Mutating a nanobody against a WYL domain-containing protein

An arginine projects from a helix of the target, a WYL domain-containing protein from a Vulcanimicrobiota bacterium. It marks one side of a site that runs across a nonpolar patch to the exposed edge of a strand.

The target sequence is: MEYGHSRIVRAAWLIARFVRREAVRFELYRDRFGASPRAFRRDLALVQNAGVRVAVEDGVYRMAPLHLERGAS

The binder, a nanobody of 124 residues, starts as: QVQLQESGGGLVQTGGSLRLSCKASGRGFSTYFMAWSRQAPGKQREFVASINWSGGVTYYSGSVKGRFTVSRDNAKETVYLQMNDLKPEDSAVYYCAASWLEVLSGPEEDYDYWGRGTQVTVSS

The two are predicted to dock like this:
């Protein structure tokens, strides 16, 4: 299904970059897919629902850091 | 959708303490990264503190580090800001914010939901 494939392809692309520890900026996503900021945020939500936590720092998106310092709490 | 409601603001003397609460309503509170920001009259909104999904990782601005403590209780769907050793420059409207993502640094647009704010006034 063409529309479903496009969303699946976008989310898969994001997951692949994130699990390889590659950063994403919106502009890279936009240049690759031509999709809007709203689509980007929605696709990021899908990525997190698939189990990949995402962090943002000054417009740079990457897989969230592993947090070990609070293991007891 | 998530709705955020701050409370606990008020008038306090320099050196005093205040505890702010932010009650969330809606699904998935335990999946949100939470933050406190503040805005004084005539100034831009500035970051104060943030806390990750579990409460295990916290961040503070330099101006409040050592004096403020952010915490959360996911069972009560509430995030807290304990403010100690308050100074007149801490006077501001304090806002609670939530994001799907861990926001390490970034503008207001990186947060998905905002509360209405609660006024904190520190008198000399």
């Amino acid at each position: 299904m063409e529309y479903g494939h496009s969303r699946i392809v976008r989310a898969a692309w994001l997951i692949a970059r994130f699990v390889r520890r590659e950063a994403v900026r919106f502009e890279l996503y936009r240049d690759r897919f031509g999709a809007s900021p709203r689509a980007f945020r929605r696709d990021l939500a899908l990525v997190q629902n698939a189990g990949v936590r995402v962090a943002v720092e000054d417009g740079v998106y990457r897989m969230a850091p592993l947090h070990l310092e609070r293991g007891a709490s | 959708q998530v709705q955020l409601q701050e409370s606990g603001g008020g008038l306090v003397q320099t050196g005093g303490s205040l505890r702010l609460s932010c009650k969330a309503s809606g699904r998935g509170f335990s999946t949100y990264f939470m933050a406190w920001s503040r805005q004084a009259p005539g100034k831009q909104r500035e970051f104060v503190a943030s806390i990750n999904w579990s409460g295990g990782v916290t961040y503070y601005s330099g101006s409040v580090k050592g004096r403020f403590t952010v915490s959360r209780d996911n069972a009560k769907e509430t995030v807290y800001l304990q403010m100690n050793d308050l100074k007149p420059e801490d006077s501001a409207v304090y806002y609670c914010a939530a994001s799907w993502l861990e926001v390490l640094s970034g503008p207001e647009e990186d947060y998905d939901y905002w509360g209405r704010g609660t006024q904190v006034t520190v008198s000399s």

All structures and effects on binding described here come from computation, not from measurement. Residues are numbered sequentially along each chain, not by an antibody scheme.

At the start, the binder's third variable loop, CDR3, pairs its backbone with target V54, V56 and D58, and its D112 meets that arginine, R41. The second loop, CDR2, touches target R53 and H67. Each round mutates the baseline, meaning the best design so far, and is judged against it.

Round 1 makes W53->R in CDR2, and the variant's engagement with the target likely fades. The binder's tryptophan rests against target R53, and after the mutation the complex cannot be modelled reliably. An aromatic ring is a comfortable neighbour for an arginine, whereas a second positive charge may be repelled. The starting design remains the baseline.

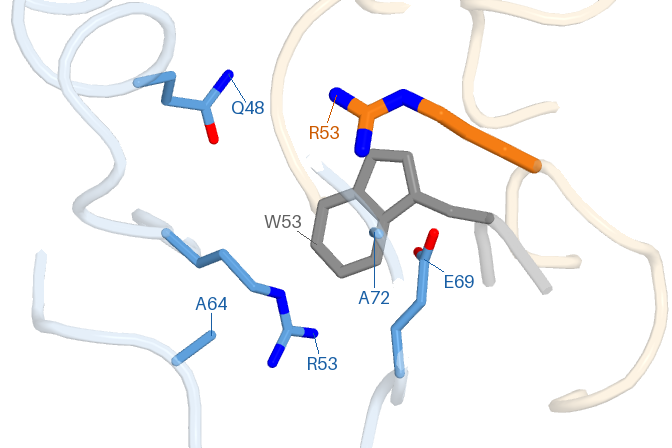
W53->R near target Q48, R53 and E69, with the old side chain in gray, the new one in orange and target residues in blue. The close-ups each come from a single predicted structure, whose polar contacts are dashed; the description keeps to bonds found in a majority of the models.

Round 2 pairs L101->W with S105->G, and the result is probably looser than the baseline. Binder L101 nestles among target V54, V56 and Y61, while binder S105 hydrogen-bonds to target D58. The variant has no dependable pose to inspect. Tryptophan may be too large for the leucine's niche, or glycine may slacken the loop. Neither is kept.

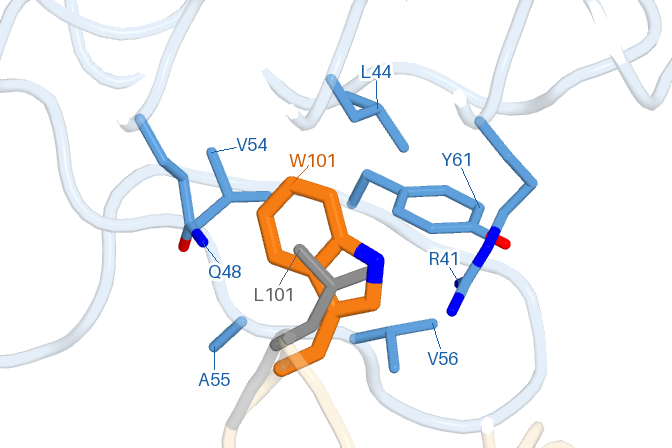
L101->W, laid onto the earlier design's pose, among target L44, V54, V56 and Y61.

Introduced in round 3, W100->L and L104->R give a predicted affinity that is compromised. In the baseline, W100 lies on target A45 and makes a backbone hydrogen bond to target Q48, while L104 pairs with the backbone of target V56 and leans on target E57. Arginine looks a natural partner for that glutamate, but the variant's placement is uncertain and the two effects cannot be separated. Both are dropped.

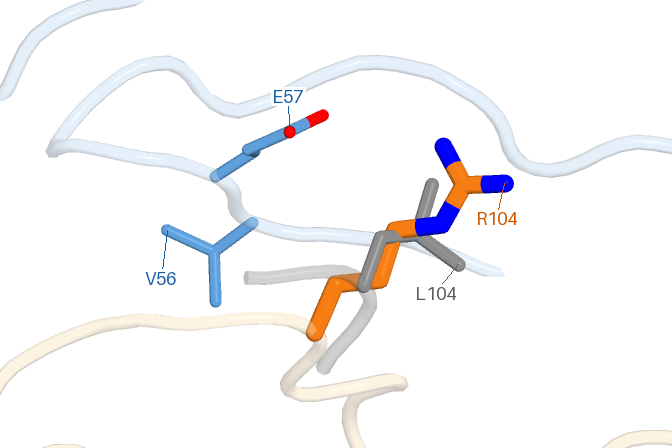
L104->R beside target V56 and E57.

In round 4, the D112->G variant's engagement likely weakens. Glycine removes the carboxylate that forms a salt bridge with target R41, and no convincing complex emerges. Since this mutation stands alone, it suggests that the charge pair matters, although extra backbone flexibility could also contribute. The aspartate stays.

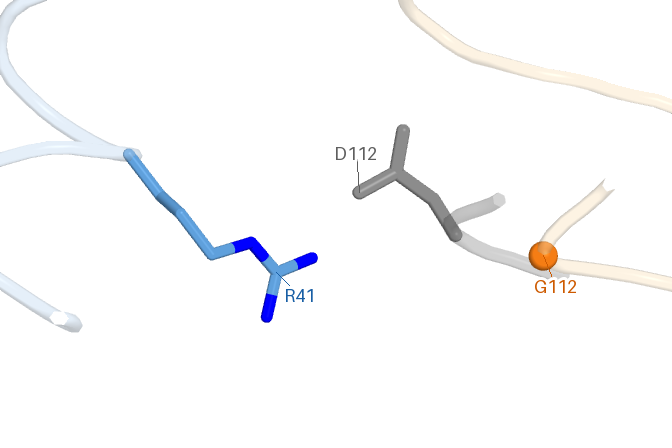
D112->G beside target R41.

Round 5 combines G56->S with L104->R, which is probably looser than the baseline. Binder G56 in CDR2 has no lasting contact with the target, and L104 lies along target V56 and E57. Without a trustworthy model of the variant, the contacts offer no explanation. The pair is discarded, though L104->R has not been tested alone.

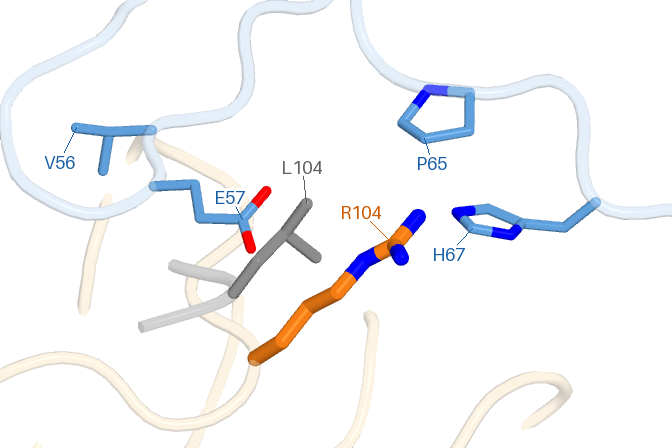
L104->R, laid onto the earlier design's pose, with target V56, E57, P65 and H67.

Round 6 introduces W100->I, and predicted affinity is greatly improved. Where tryptophan packed against target A45, isoleucine fits against R41, L44 and A45 and retains the backbone hydrogen bond to Q48. Other binder residues now reach target R41 too: S99 through a hydrogen bond, L101 through packing and D110 through a backbone hydrogen bond.

The likely lesson is that a compact, branched side chain lets the loop settle closer to the helix than a broad ring allows. W100->I is carried into the new baseline.

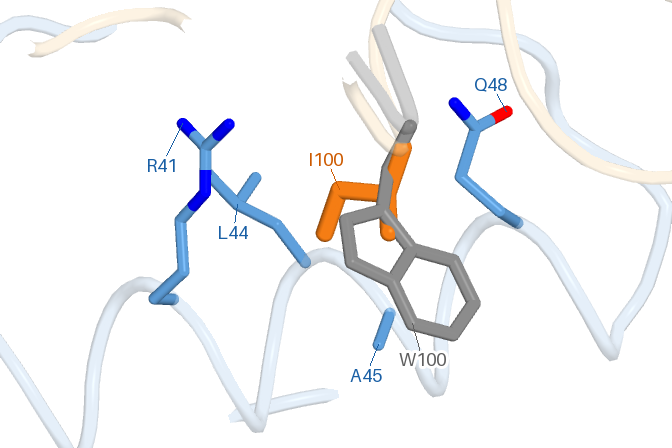
W100->I against target R41, L44, A45 and Q48.

With P107->R and E109->G in round 7, engagement likely fades. Neither original residue touches the target consistently, nor does the glycine, but the arginine forms a salt bridge with target D58. Meanwhile binder S105 loses its backbone pairing with D58, and binder D110 gains a hydrogen bond to that residue's backbone at the price of bringing like charges together. Binder S99 and L101 also let go of target R41. These costs appear to outweigh the new bridge, and the baseline stands.

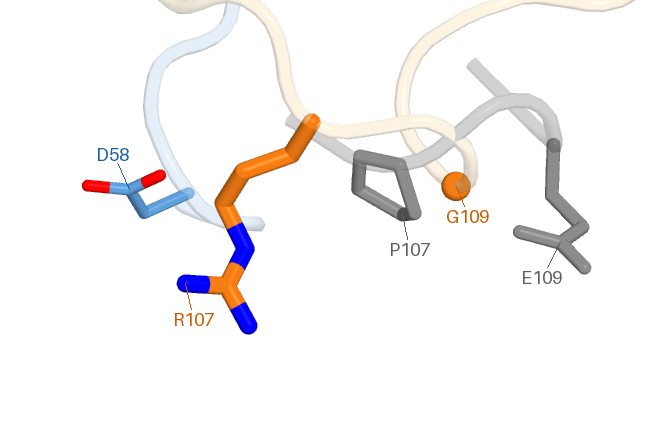
P107->R and E109->G with target D58.

Round 8 tries F33->A with I100->V, a variant that is probably far looser than the baseline. Valine is one carbon short of the isoleucine that meets target R41, L44 and A45, so it may fill that space poorly. Binder F33, in CDR1, makes no stable target contact but could support the binding loops. No reliable pose distinguishes these possibilities, and both mutations are left behind.

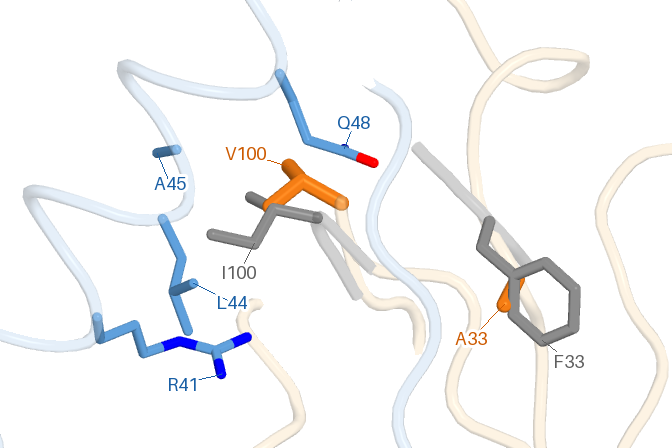
I100->V and F33->A, with target R41, L44, A45 and Q48.

Introduced together in round 9, L104->R and P107->R give a predicted affinity that is improved. Binder L104 packed against target A55 and E57. R104 keeps the E57 packing and the backbone pairing with V56, and adds a salt bridge to E57 and backbone pairing with D58. Binder R107 lies over target D58 and G59, binder G106 gains a backbone hydrogen bond to D58, and binder D110 bonds to target Y61 and the G59 backbone. In exchange, binder W53 leaves target R53, and S99 and I100 lose touch with target R41.

Both mutations join the baseline. Each appeared earlier in a losing pair, so their value may depend on context, or their former partners may have caused those losses.

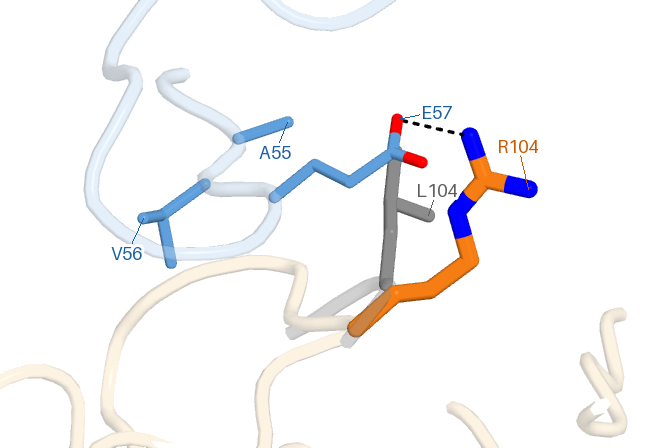
L104->R alongside target A55, V56 and E57.

Round 10 makes R107->E and D112->E, and engagement likely fades sharply. Binder E112 still bridges to target R41, while E107 keeps contact with target D58 but not G59. Placing an acid beside D58 plausibly causes repulsion, and the longer side chain at 112 may hold its bridge less comfortably. The baseline is unchanged.

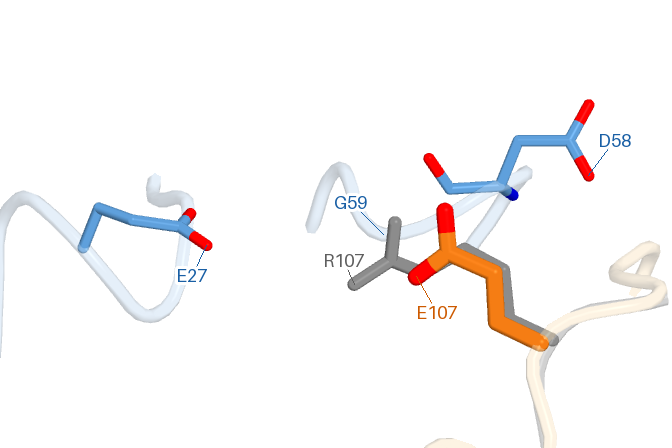
R107->E near target E27, D58 and G59.

Round 11 brings E102->V and D112->W, probably far looser than the baseline. Binder V102 preserves backbone pairing with target V54 and V56 but cannot make the glutamate's hydrogen bond to H67. Binder W112 trades the salt bridge for packing against target R41 and L44. The pose shifts, separating binder V57 from target H67 and undoing the backbone pairing of R104 with target D58. Nonpolar contact seems a poor substitute at one or both positions, and neither mutation survives.

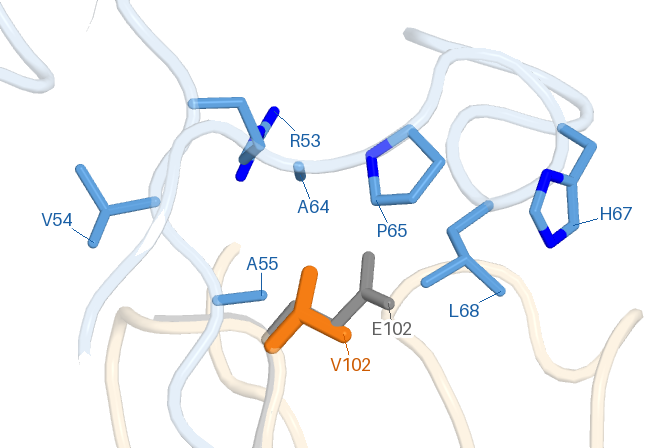
E102->V with target R53, V54, A55, P65 and H67.

In round 12, V57->S and D110->Y give a predicted affinity that is severely compromised. Serine loses the valine's contact with target H67. Tyrosine still touches target V56 and bonds to the G59 backbone, but lacks the aspartate's links to R41 and Y61. The binder moves, and its E102 loses the bond to target H67 while R104 and G106 lose theirs to target D58. Either mutation could start this disruption, and both are rejected.

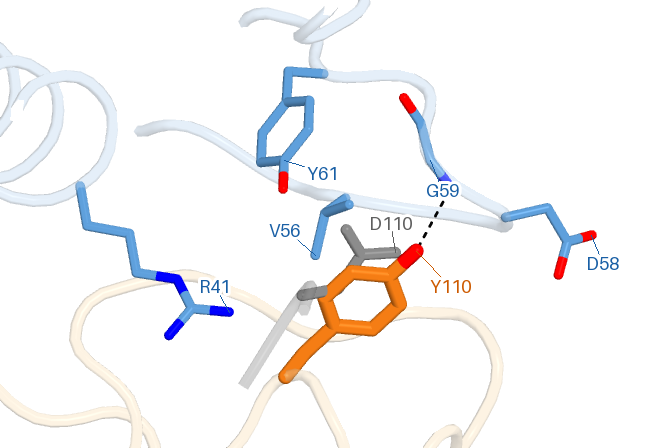
D110->Y among target R41, V56, G59 and Y61.

The G106->A variant of round 13 has an engagement that likely remains steady. Alanine makes the same backbone hydrogen bond to target D58 as glycine, and binder S105 picks up a bond to D58. A contact made through the backbone can apparently accommodate an added methyl group here. With no clear gain, the baseline keeps glycine.

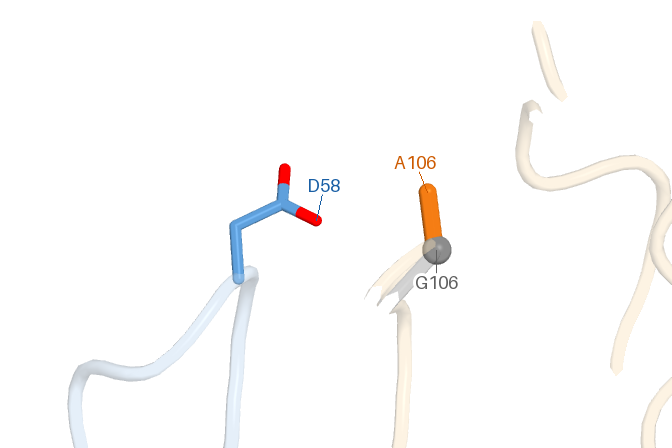
G106->A beside target D58.

Round 14 tests G56->K with D110->M, which is probably far looser than the baseline. Binder G56 has no regular target partner, whereas D110 engages target R41, V56, G59 and Y61. The variant cannot be placed with confidence. Methionine's inability to replace the carboxylate's hydrogen bonds is a reasonable explanation, though the lysine may also do harm. Neither is retained.

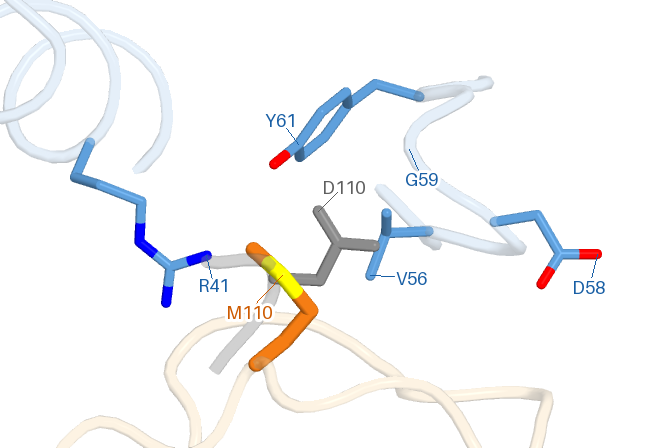
D110->M with target R41, V56, G59 and Y61.

Introduced in round 15, F33->W and W53->P give a predicted affinity that is improved. Neither position holds a steady target contact in the baseline or the variant. The differences appear elsewhere, as binder E102 packs against target P65 and binder S105 hydrogen-bonds to target D58. A larger ring at 33 or a rigid proline at 53 may help shape the loops, but direct contacts do not explain the gain. Both enter the baseline.

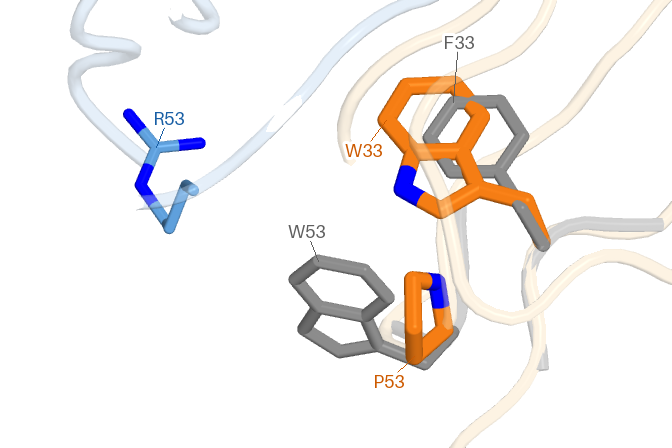
W53->P and F33->W, with target R53.

With L101->P and R107->L in round 16, engagement likely falls steeply. Binder L101 sits among target L44, Q48, V54 and Y61, and R107 covers target D58 and G59, close to the like charge of R25. No credible pose is found for the variant. Proline probably empties the leucine's niche and distorts the backbone, which could mask any benefit of removing the charge at 107. The baseline holds.

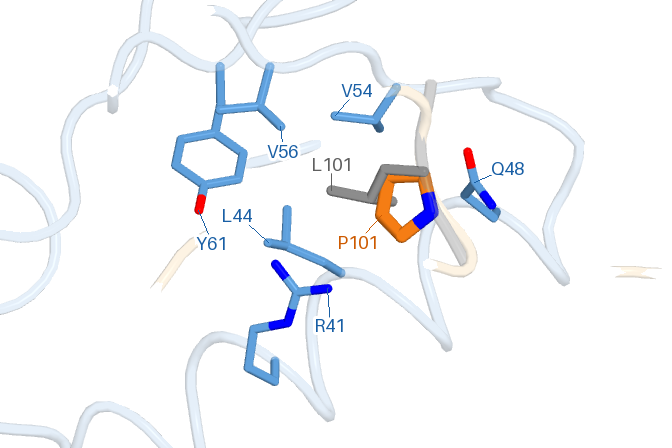
L101->P, laid onto the earlier design's pose, among target L44, Q48, V54 and Y61.

Round 17 makes D110->G alone, and it is probably far looser than the baseline. Glycine has no side chain to rest on target V56 or bond to Y61 and the G59 backbone, and the model no longer settles on a clear arrangement. This isolates position 110 and supports the view that losing its aspartate contributed in rounds 12 and 14. D110 stays.

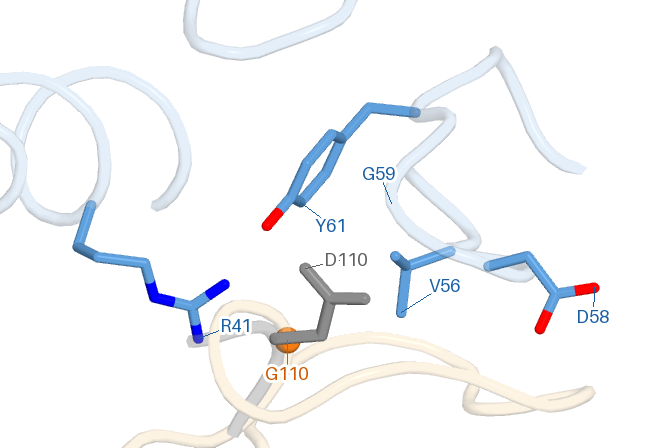
D110->G near target R41, V56, G59 and Y61.

The best design overall is the baseline from round 15, carrying F33->W, W53->P, W100->I, L104->R and P107->R. It is predicted to bind far better than the starting nanobody, and its interface is modelled with confidence.

Its sequence is: QVQLQESGGGLVQTGGSLRLSCKASGRGFSTYWMAWSRQAPGKQREFVASINPSGGVTYYSGSVKGRFTVSRDNAKETVYLQMNDLKPEDSAVYYCAASILEVRSGREEDYDYWGRGTQVTVSS

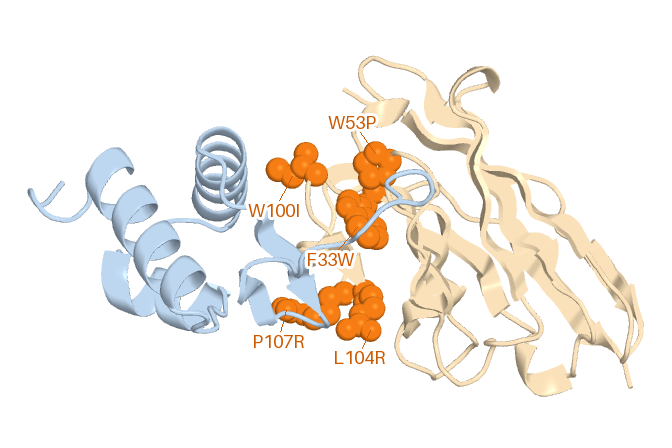
The whole final complex, with the target in pale blue, the binder in pale orange and side chains that differ from the start as orange spheres.

Against this target, the predictions favor a CDR3 that pairs its backbone with the strand edge from V54 to D58 while fitting moderately sized nonpolar side chains beside the helix. That means isoleucine at binder position 100, against target A45, and leucine at 101, among target L44, Q48, V54 and Y61. Around this core they favor aspartate at 110 for target G59 and Y61, and aspartate at 112 for target R41.

On evidence from paired mutations, they also favor glutamate at 102 for target H67, arginine at 104 for target E57, arginine at 107 over target D58 and G59, and tryptophan at 33 together with proline at 53. Position 106 accepts glycine or alanine. In the final model CDR2 adds support, with V57 against target H67 and N52 and S54 hydrogen-bonded to target E69.

The predictions argue most directly against tryptophan at 100, glycine at 110 or 112, and arginine at 53 facing the target's own arginine. Tryptophan or proline at 101, an acid at 107, and bulky or nonpolar replacements for the acids at 102, 110 and 112 also look best avoided, although each was tested only alongside another mutation.